Target, a stress-response A/B barrel domain from Rhodotorula: MAPITHVLSFKFKESTSDAEKHLLASSMMALQDQCLLPDSNTKYLTVTGGKNNSPETFHKGFDCTFVVQFDEKDRQYYLDTDPAHQKFKELVGPHVDDIFVFDFTPGVF

Starting minibinder, 75 residues: QEEEEEEEEEELEEALKEAYKNGYSKSMKRQAKKLLRKLKKARKSSGSSSSGSSVEEARRELRSFIRVFKALKFV

In silico complex, binder last:
């Protein structure tokens, strides 16, 4: 059971093509299979996500959102060390104008 | 008002220099360097009415870049 829900959203640059957006989204989804713990070589997170399709205008300009879940003990490794995640950050950075990040423990308010 | 804008621009320029030194990729470093040059160019031209619009665009791009650079660590 993953005690941390890690939510992130991207606002893509106007110059970012549809092909680039698809590549970035696919790359983010692929982290589920590519992110492995260093000692056990096992998967430790899940990723779901999608393009904004809200009929309302309260999305603050964000184009897509991803929801990542992992155990709290693995958060710092994911953020600071995991080589697949580091490569993704290098890939996505040039293509976005804004990022939203929000973490929570399910059920904790 | 104009002093606050100058202080904001100096803070943004310093943050951009730090991002240039500590960027995640060659692409991010190149973008930071480009924005620094763009900001400096816009400030030198600020004495004409057309440069006022250019300065605001450069400032907006800089704020966006800095926000992304800082947030990217937590993606």
């Amino acid at each position: 059971m993953a005690p941390i829900t890690h939510v992130l959203s991207f606002k893509f640059k106007e110059s970012t093509s549809d092909a680039e957006k698809h590549l970035l989204a696919s790359s983010m989804m692929a982290l589920q299979d590519q992110c492995l713990l260093p000692d056990s070589n096992t998967k430790y997170l899940t990723v779901t996500g999608g393009k904004n399709n809200s009929p309302e205008t309260f999305h603050k300009g964000f184009d897509c959102t991803f929801v990542v879940q992992f155990d709290e003990k693995d958060r710092q490794y994911y953020l600071d060390t995991d080589p697949a995640h580091q490569k993704f950050k290098e890939l996505v950075g040039p293509h976005v104008d804004d990022i939203f990040v929000f973490d929570f423990t399910p059920g904790v308010f | 008002q104009e002093e606050e804008e100058e202080e904001e621009e100096e803070e943004l320029e310093e943050a951009l220099k730090e991002a240039y030194k500590n960027g995640y990729s060659k692409s991010m470093k190149r973008q930071a360097k480009k924005l620094l040059r763009k900001l400096k160019k816009a400030r030198k031209s600020s004495g004409s009415s057309s440069s006022g619009s250019s300065v605001e665009e450069a400032r907006r791009e800089l704020r966006s870049f800095i926000r992304v650079f800082k947030a990217l660590k937590f993606v």

The site combined target strands (H6, L8, F10, D97–I99, V101), a helical stretch spanning Y78 to P94, and loop residues K13 and V96. The binder's C-terminal V75 lay among target L8, F10, F88 and I99, with its backbone hydrogen-bonded to target H6 and Y78. Binder helix 3 ran along target G93 and V96–V101, while binder S25, M28 and Q31 met target E90, G93/P94 and K13, respectively. All structures and binding effects here are computational predictions, with no experimental measurement behind them. Each trial mutated the template, meaning the best binder up to that point.

Trial 1 combined L72M, F74M and V75L, and the modelled interface deteriorated severely. In the template, L72 rested against target G93 and I99, F74 against target V101, and V75 among the hydrophobic strand residues. The variant could not be placed reliably. All the replacements were nonpolar, which suggests that shape mattered here as well as hydrophobicity.

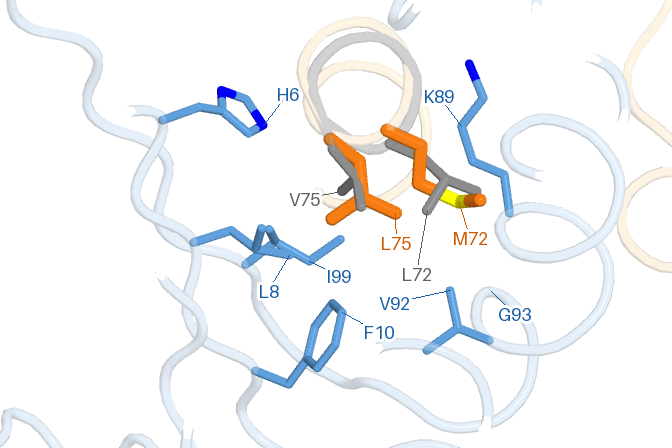
Binder V75L and L72M near target L8, F10, G93 and I99, with old side chains in gray, new ones in orange and target residues in blue. Throughout, dashed lines are the polar contacts of just the one model drawn; the text counts only contacts that most of the models share.

Trial 2 made F74K alone, and predicted affinity was lower. Lysine kept the backbone hydrogen bond to target H6 and the contact with target V101, although binder V75 lost touch with target F88. An aromatic ring may suit this nonpolar spot better than a flexible, charged chain, but the contacts changed too little to settle that.

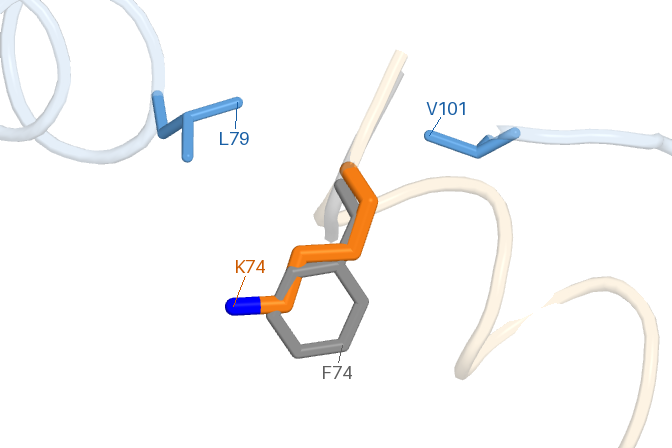
Binder F74K beside target L79 and V101.

In trial 3, L16A, S25Y and Q31L together were predicted to be advantageous. Serine 25, in the loop before binder helix 2, had touched only target E90. Tyrosine lay against target K89 and E90 and hydrogen-bonded to target Q86 and K89, while binder K26 and S27 gained backbone hydrogen bonds with target E90. L31 gave up the hydrogen bond to target K13, and position 16 stayed off the interface. Binder L72 and V75 lost contact with target I99 and F88, respectively. Tyrosine's reach, broad ring and hydroxyl offer the likeliest explanation for the gain, though it was not tested alone. All three mutations entered the template.

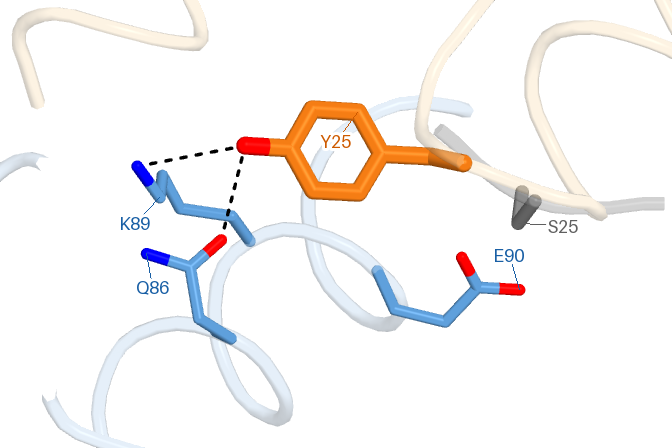
Binder S25Y with target Q86, K89 and E90.

Trial 4 introduced K26R, L31F, A71K and K73W, which were predicted to be highly damaging. No dependable complex emerged. Tryptophan could not reproduce the template's salt bridge from K73 to target D80, and lysine put a long, charged chain where A71 had sat against target I99. Either could have contributed, as could the two changes in helix 2.

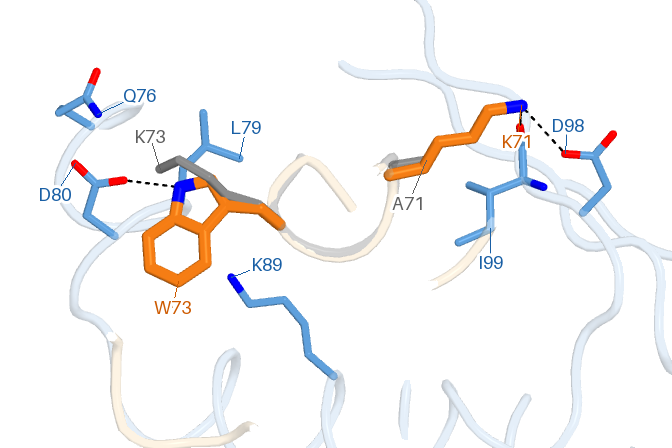
Binder K73W and A71K near target D80, K89 and I99.

With M28T, F74Y and V75L in trial 5, predicted affinity fell. The shorter threonine lost methionine's contacts with target G93 and P94, and Y74 lacked the backbone hydrogen bond to target H6. L75 kept the terminal hydrogen bonds and touched target L8, F10, K89, V92 and I99, while binder L72 shifted from target G93 toward V92. Leucine could evidently be accommodated at the terminus, so the uncovered G93/P94 surface is one plausible cause of the decline.

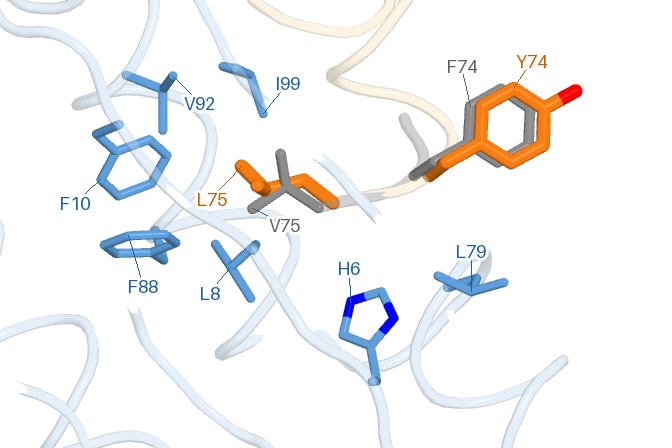
Binder V75L and F74Y among target H6, L8, F10, L79 and I99.

Trial 6 tested V75H by itself, and the modelled interface deteriorated sharply. Valine's backbone hydrogen bonds to target H6 and Y78 disappeared, along with its contacts to target F10, K89 and I99. Histidine touched target V101 instead. Farther away, binder Y25 lost its hydrogen bond to target K89 and binder M28 left target P94. The larger, more polar ring apparently did not fit the hydrophobic recess, disturbing the rest of the interface as well.

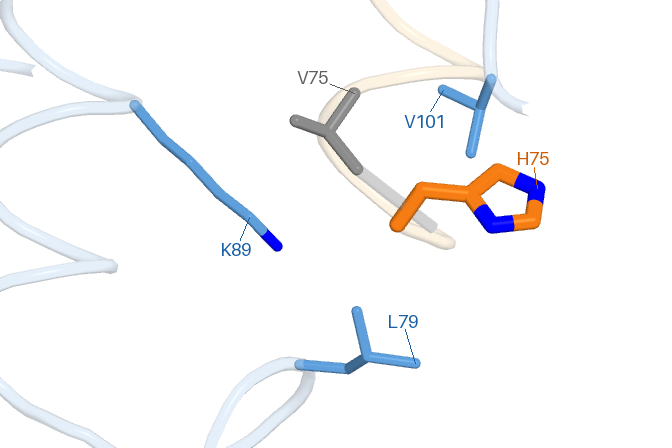
Binder V75H near target L79, K89 and V101, with the old binder superposed on the new pose.

Trial 7, the single mutation K26P, raised predicted affinity. Lysine's backbone hydrogen bond to target E90 was lost, as expected for a replacement with no amide hydrogen, and proline only grazed that residue. Binder L31, however, settled against target P94. Position 26 begins helix 2, where proline is often favorable, so it may have steadied the segment carrying Y25, M28 and L31. P26 was carried forward.

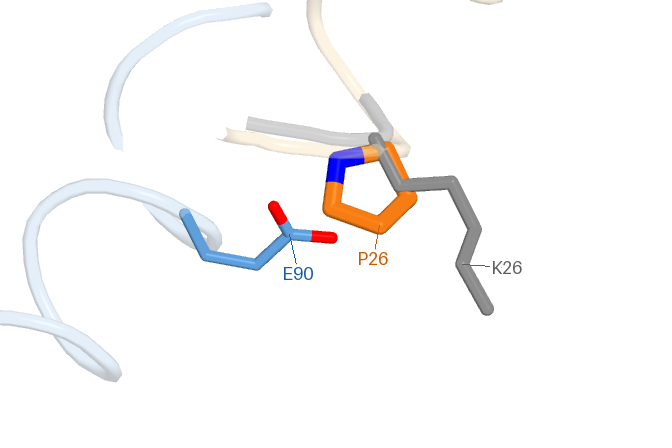
Binder K26P next to target E90.

In trial 8, Y24L, Y25W, R67K and V75K were predicted to be strongly damaging. The model found no trustworthy binding arrangement. Lysine 75 brought charge to the position that had faced target L8, F10 and I99, and tryptophan lacked the hydroxyl that Y25 could offer target Q86. K67 preserved the charge opposite target D98 but had fewer ways to hydrogen-bond than arginine. Y24 had only brushed the target.

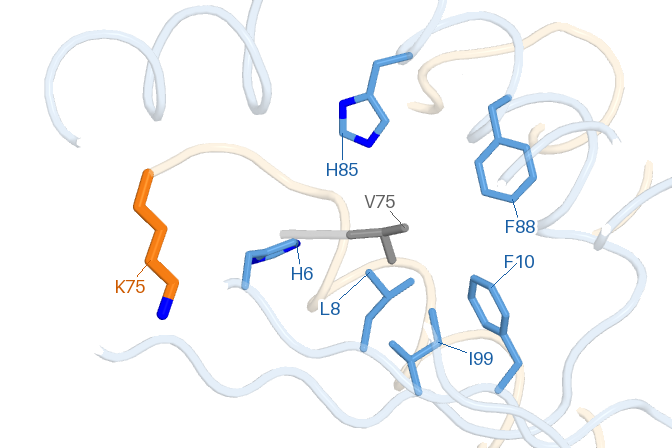
Binder V75K among target H6, L8, F10 and I99, with the variant superposed on the earlier design's pose.

Trial 9 brought together L31K, A71N and K73R, and predicted affinity was much lower. The binder's position became uncertain. L31 had covered target P94 and A71 had met target I99, so both nonpolar contacts were handed to polar side chains, a plausible cost. K73R was chemically milder, at a position that bonded to target K89 through its backbone.

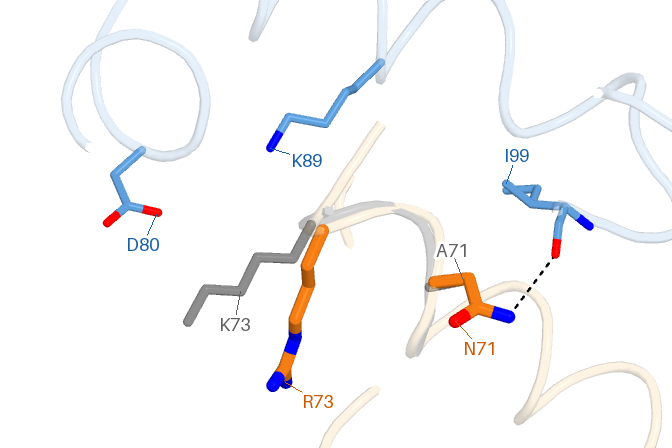
Binder K73R and A71N near target D80, K89 and I99.

The modelled interface deteriorated greatly in trial 10, with Y25H, R30Y, R67H and F74Y. H25 still lay against target K89 and E90 but no longer reached target Q86. H67 hydrogen-bonded to target D98, yet lost arginine's salt bridge there and its hydrogen bond to the target D97 backbone. Y30 was off the interface, Y74 traded the bond to target H6 for contact with target V101, and binder S27 lost a hydrogen bond to target E90. Histidine, short and mostly neutral, seems to have been a poor substitute for both tyrosine and arginine.

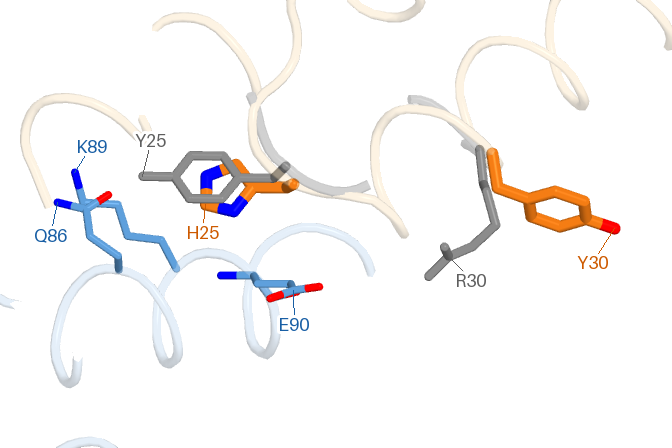
Binder Y25H and R30Y with target Q86, K89 and E90.

Trial 11 made L31P, S64D and L72V, a set predicted to be very damaging. Serine 64 had hydrogen-bonded to the side chain and backbone of target D97, whereas aspartate set one negative charge beside another. P31 lost target P94 and, unlike P26, sat well inside helix 2, where proline tends to disrupt the fold. V72 exchanged target G93 for I99. Binder Y25 and R67 also lost hydrogen bonds to target Q86 and D97. Repulsion and helix distortion probably both contributed.

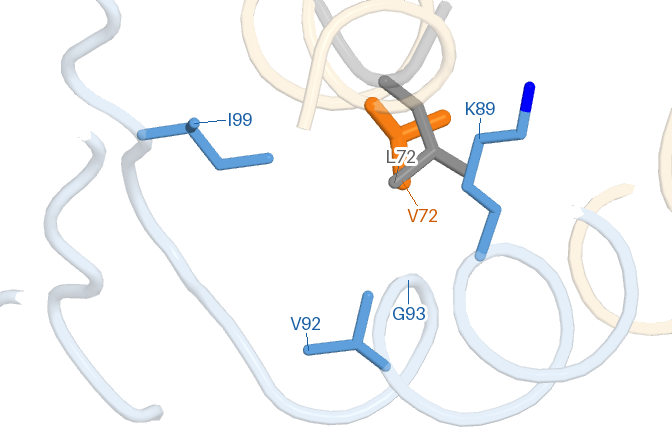
Binder L72V with target K89, V92, G93 and I99.

For R67V, L72E and V75W in trial 12, predicted affinity dropped steeply. There was no credible pose to inspect. Valine could not form R67's salt bridge with target D98, glutamate put a charge where L72 had covered target G93, and tryptophan was probably too bulky for the space beside target L8 and F10.

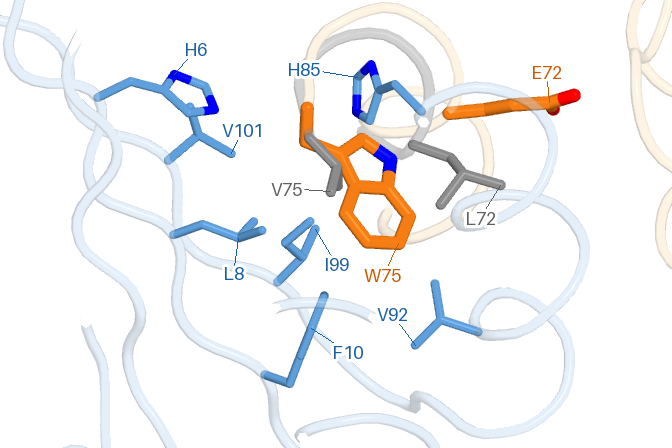
Binder V75W and L72E near target L8, F10, V92 and I99.

Trial 13 changed the end of helix 3 with L72S, K73Q and F74I, and the modelled interface deteriorated badly. The complex was left unresolved. Serine offered little to replace leucine's contact with target K89 and G93. K73 and F74 had bonded through their backbones to target K89 and H6, so those mutations may have acted through local conformation.

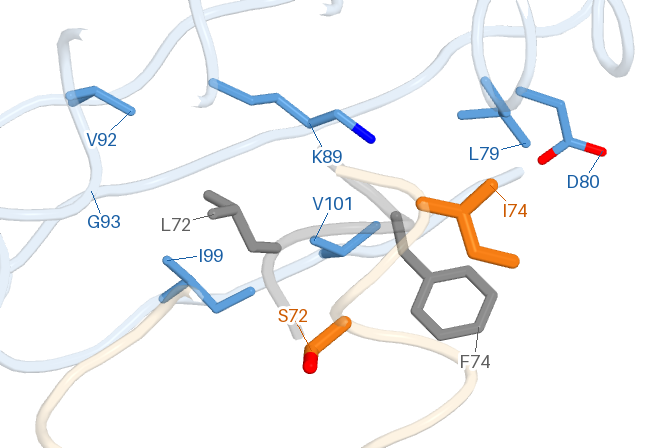
Binder F74I and L72S near target L79, K89, G93 and V101.

Y25N, R67K and V75S, in trial 14, gave far lower predicted affinity. Here too the binder could not be located with any certainty. Asparagine lacked the ring that had spanned target Q86, K89 and E90, and lysine again replaced the arginine at target D97 and D98. Serine was small enough for position 75, but presumably too polar and too slight to fill the recess.

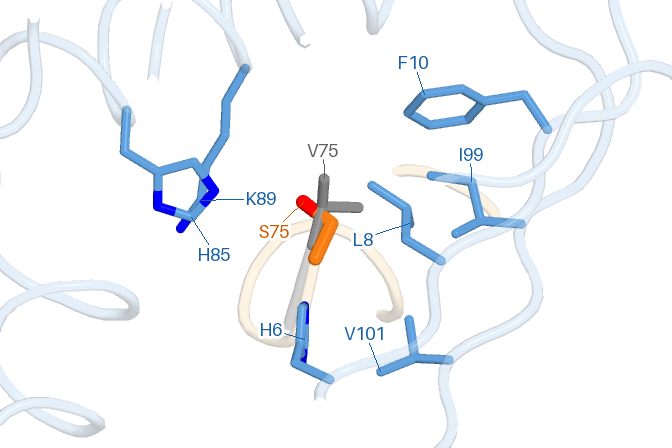
Binder V75S among target H6, L8, F10 and I99.

In trial 15, Y24Q, R67S, V68L and A71V were predicted to be severely damaging. No well-defined binding mode remained. S67 removed the charge opposite target D98, while the other helix 3 mutations enlarged side chains that had fitted against target V96, D97 and I99. Crowding may have compounded the missing salt bridge.

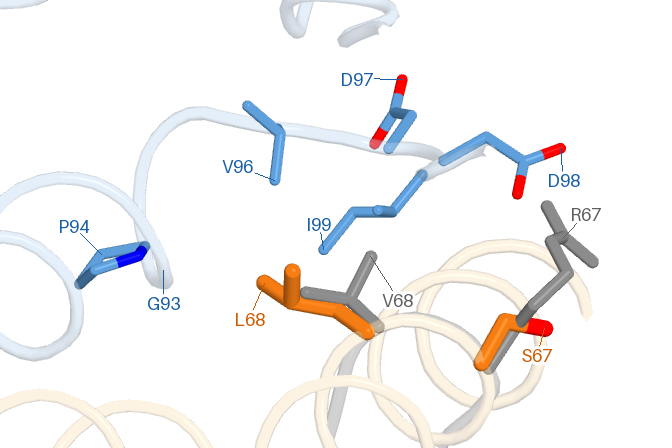
Binder V68L and R67S along target V96, D97, D98 and I99, with the variant superposed on the earlier design's pose.

Trial 16 isolated F74Y, which was predicted to be tolerated, with essentially no change. The backbone hydrogen bond to target H6 gave way to glancing contacts with target H6, L79 and V101. That bond therefore seemed dispensable, and F74Y alone was unlikely to explain trials 5 and 10. The template kept F74.

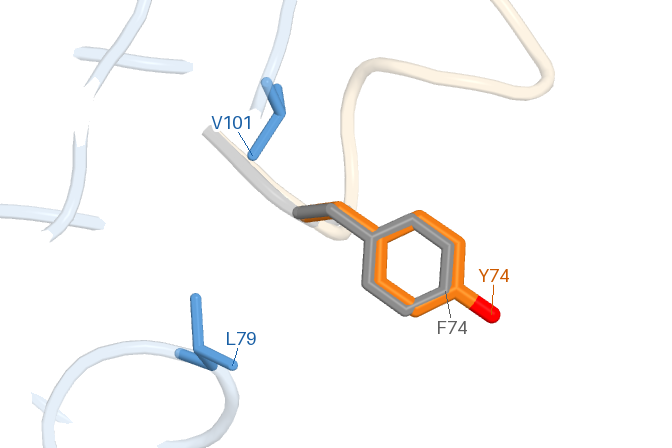
Binder F74Y beside target L79 and V101.

Trial 17 joined K29R, S54A, V55L and F74Y, and the modelled interface improved. Y74 made the same light contacts as in trial 16, and positions 29, 54 and 55 had no lasting contact with the target before or after, so the contacts do not explain the gain. Since F74Y alone had been neutral, the others may have helped indirectly, perhaps because alanine and leucine favor a helix more than serine and valine do. All four were kept.

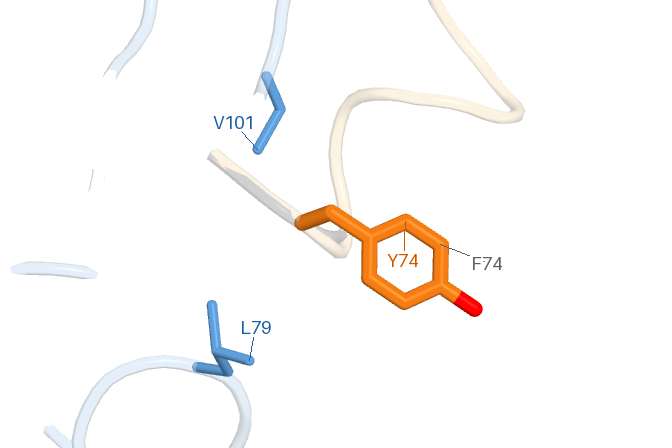
Binder F74Y with target L79 and V101.

The trial 17 design was the best overall, with a confidently modelled interface and much higher predicted affinity than the start. It carried L16A, S25Y, K26P, K29R, Q31L, S54A, V55L and F74Y.

Final sequence: QEEEEEEEEEELEEAAKEAYKNGYYPSMRRLAKKLLRKLKKARKSSGSSSSGSALEEARRELRSFIRVFKALKYV

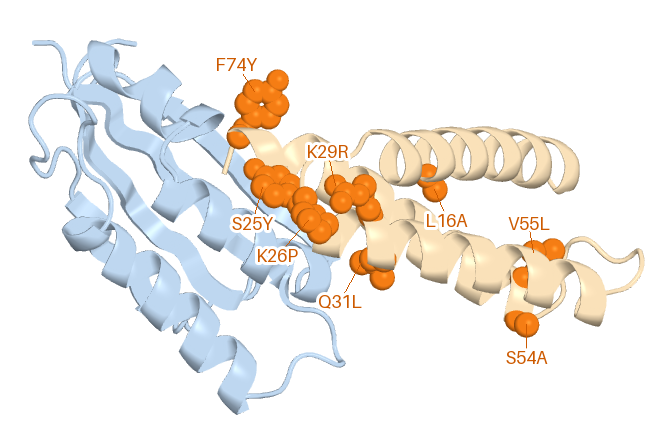
The final complex, with the target in pale blue, the binder in pale orange and side chains that differ from the start as orange spheres.

For this target, the predictions favor a compact hydrophobic residue at binder position 75, with valine against target L8, F10 and I99 and its backbone bonded to target H6 and Y78. Along helix 3, they favor a small hydrogen-bonding S64 at target D97, R67 at target D98, and nonpolar V68, A71 and L72 over target V96, I99 and G93. Position 74 accepted phenylalanine or tyrosine. Around helix 2, they favor Y25 across target Q86, K89 and E90, proline at 26, S27 bonded to target E90, and nonpolar M28 and L31 over the target G93/P94 patch. They disfavor bulky or polar residues at 75, lysine at 74, an acid beside target D97, loss of R67, polar groups at the nonpolar contacts, and proline inside helix 2. Only V75H and F74K among these were tested alone, so the other cautions are inferences from combined mutations.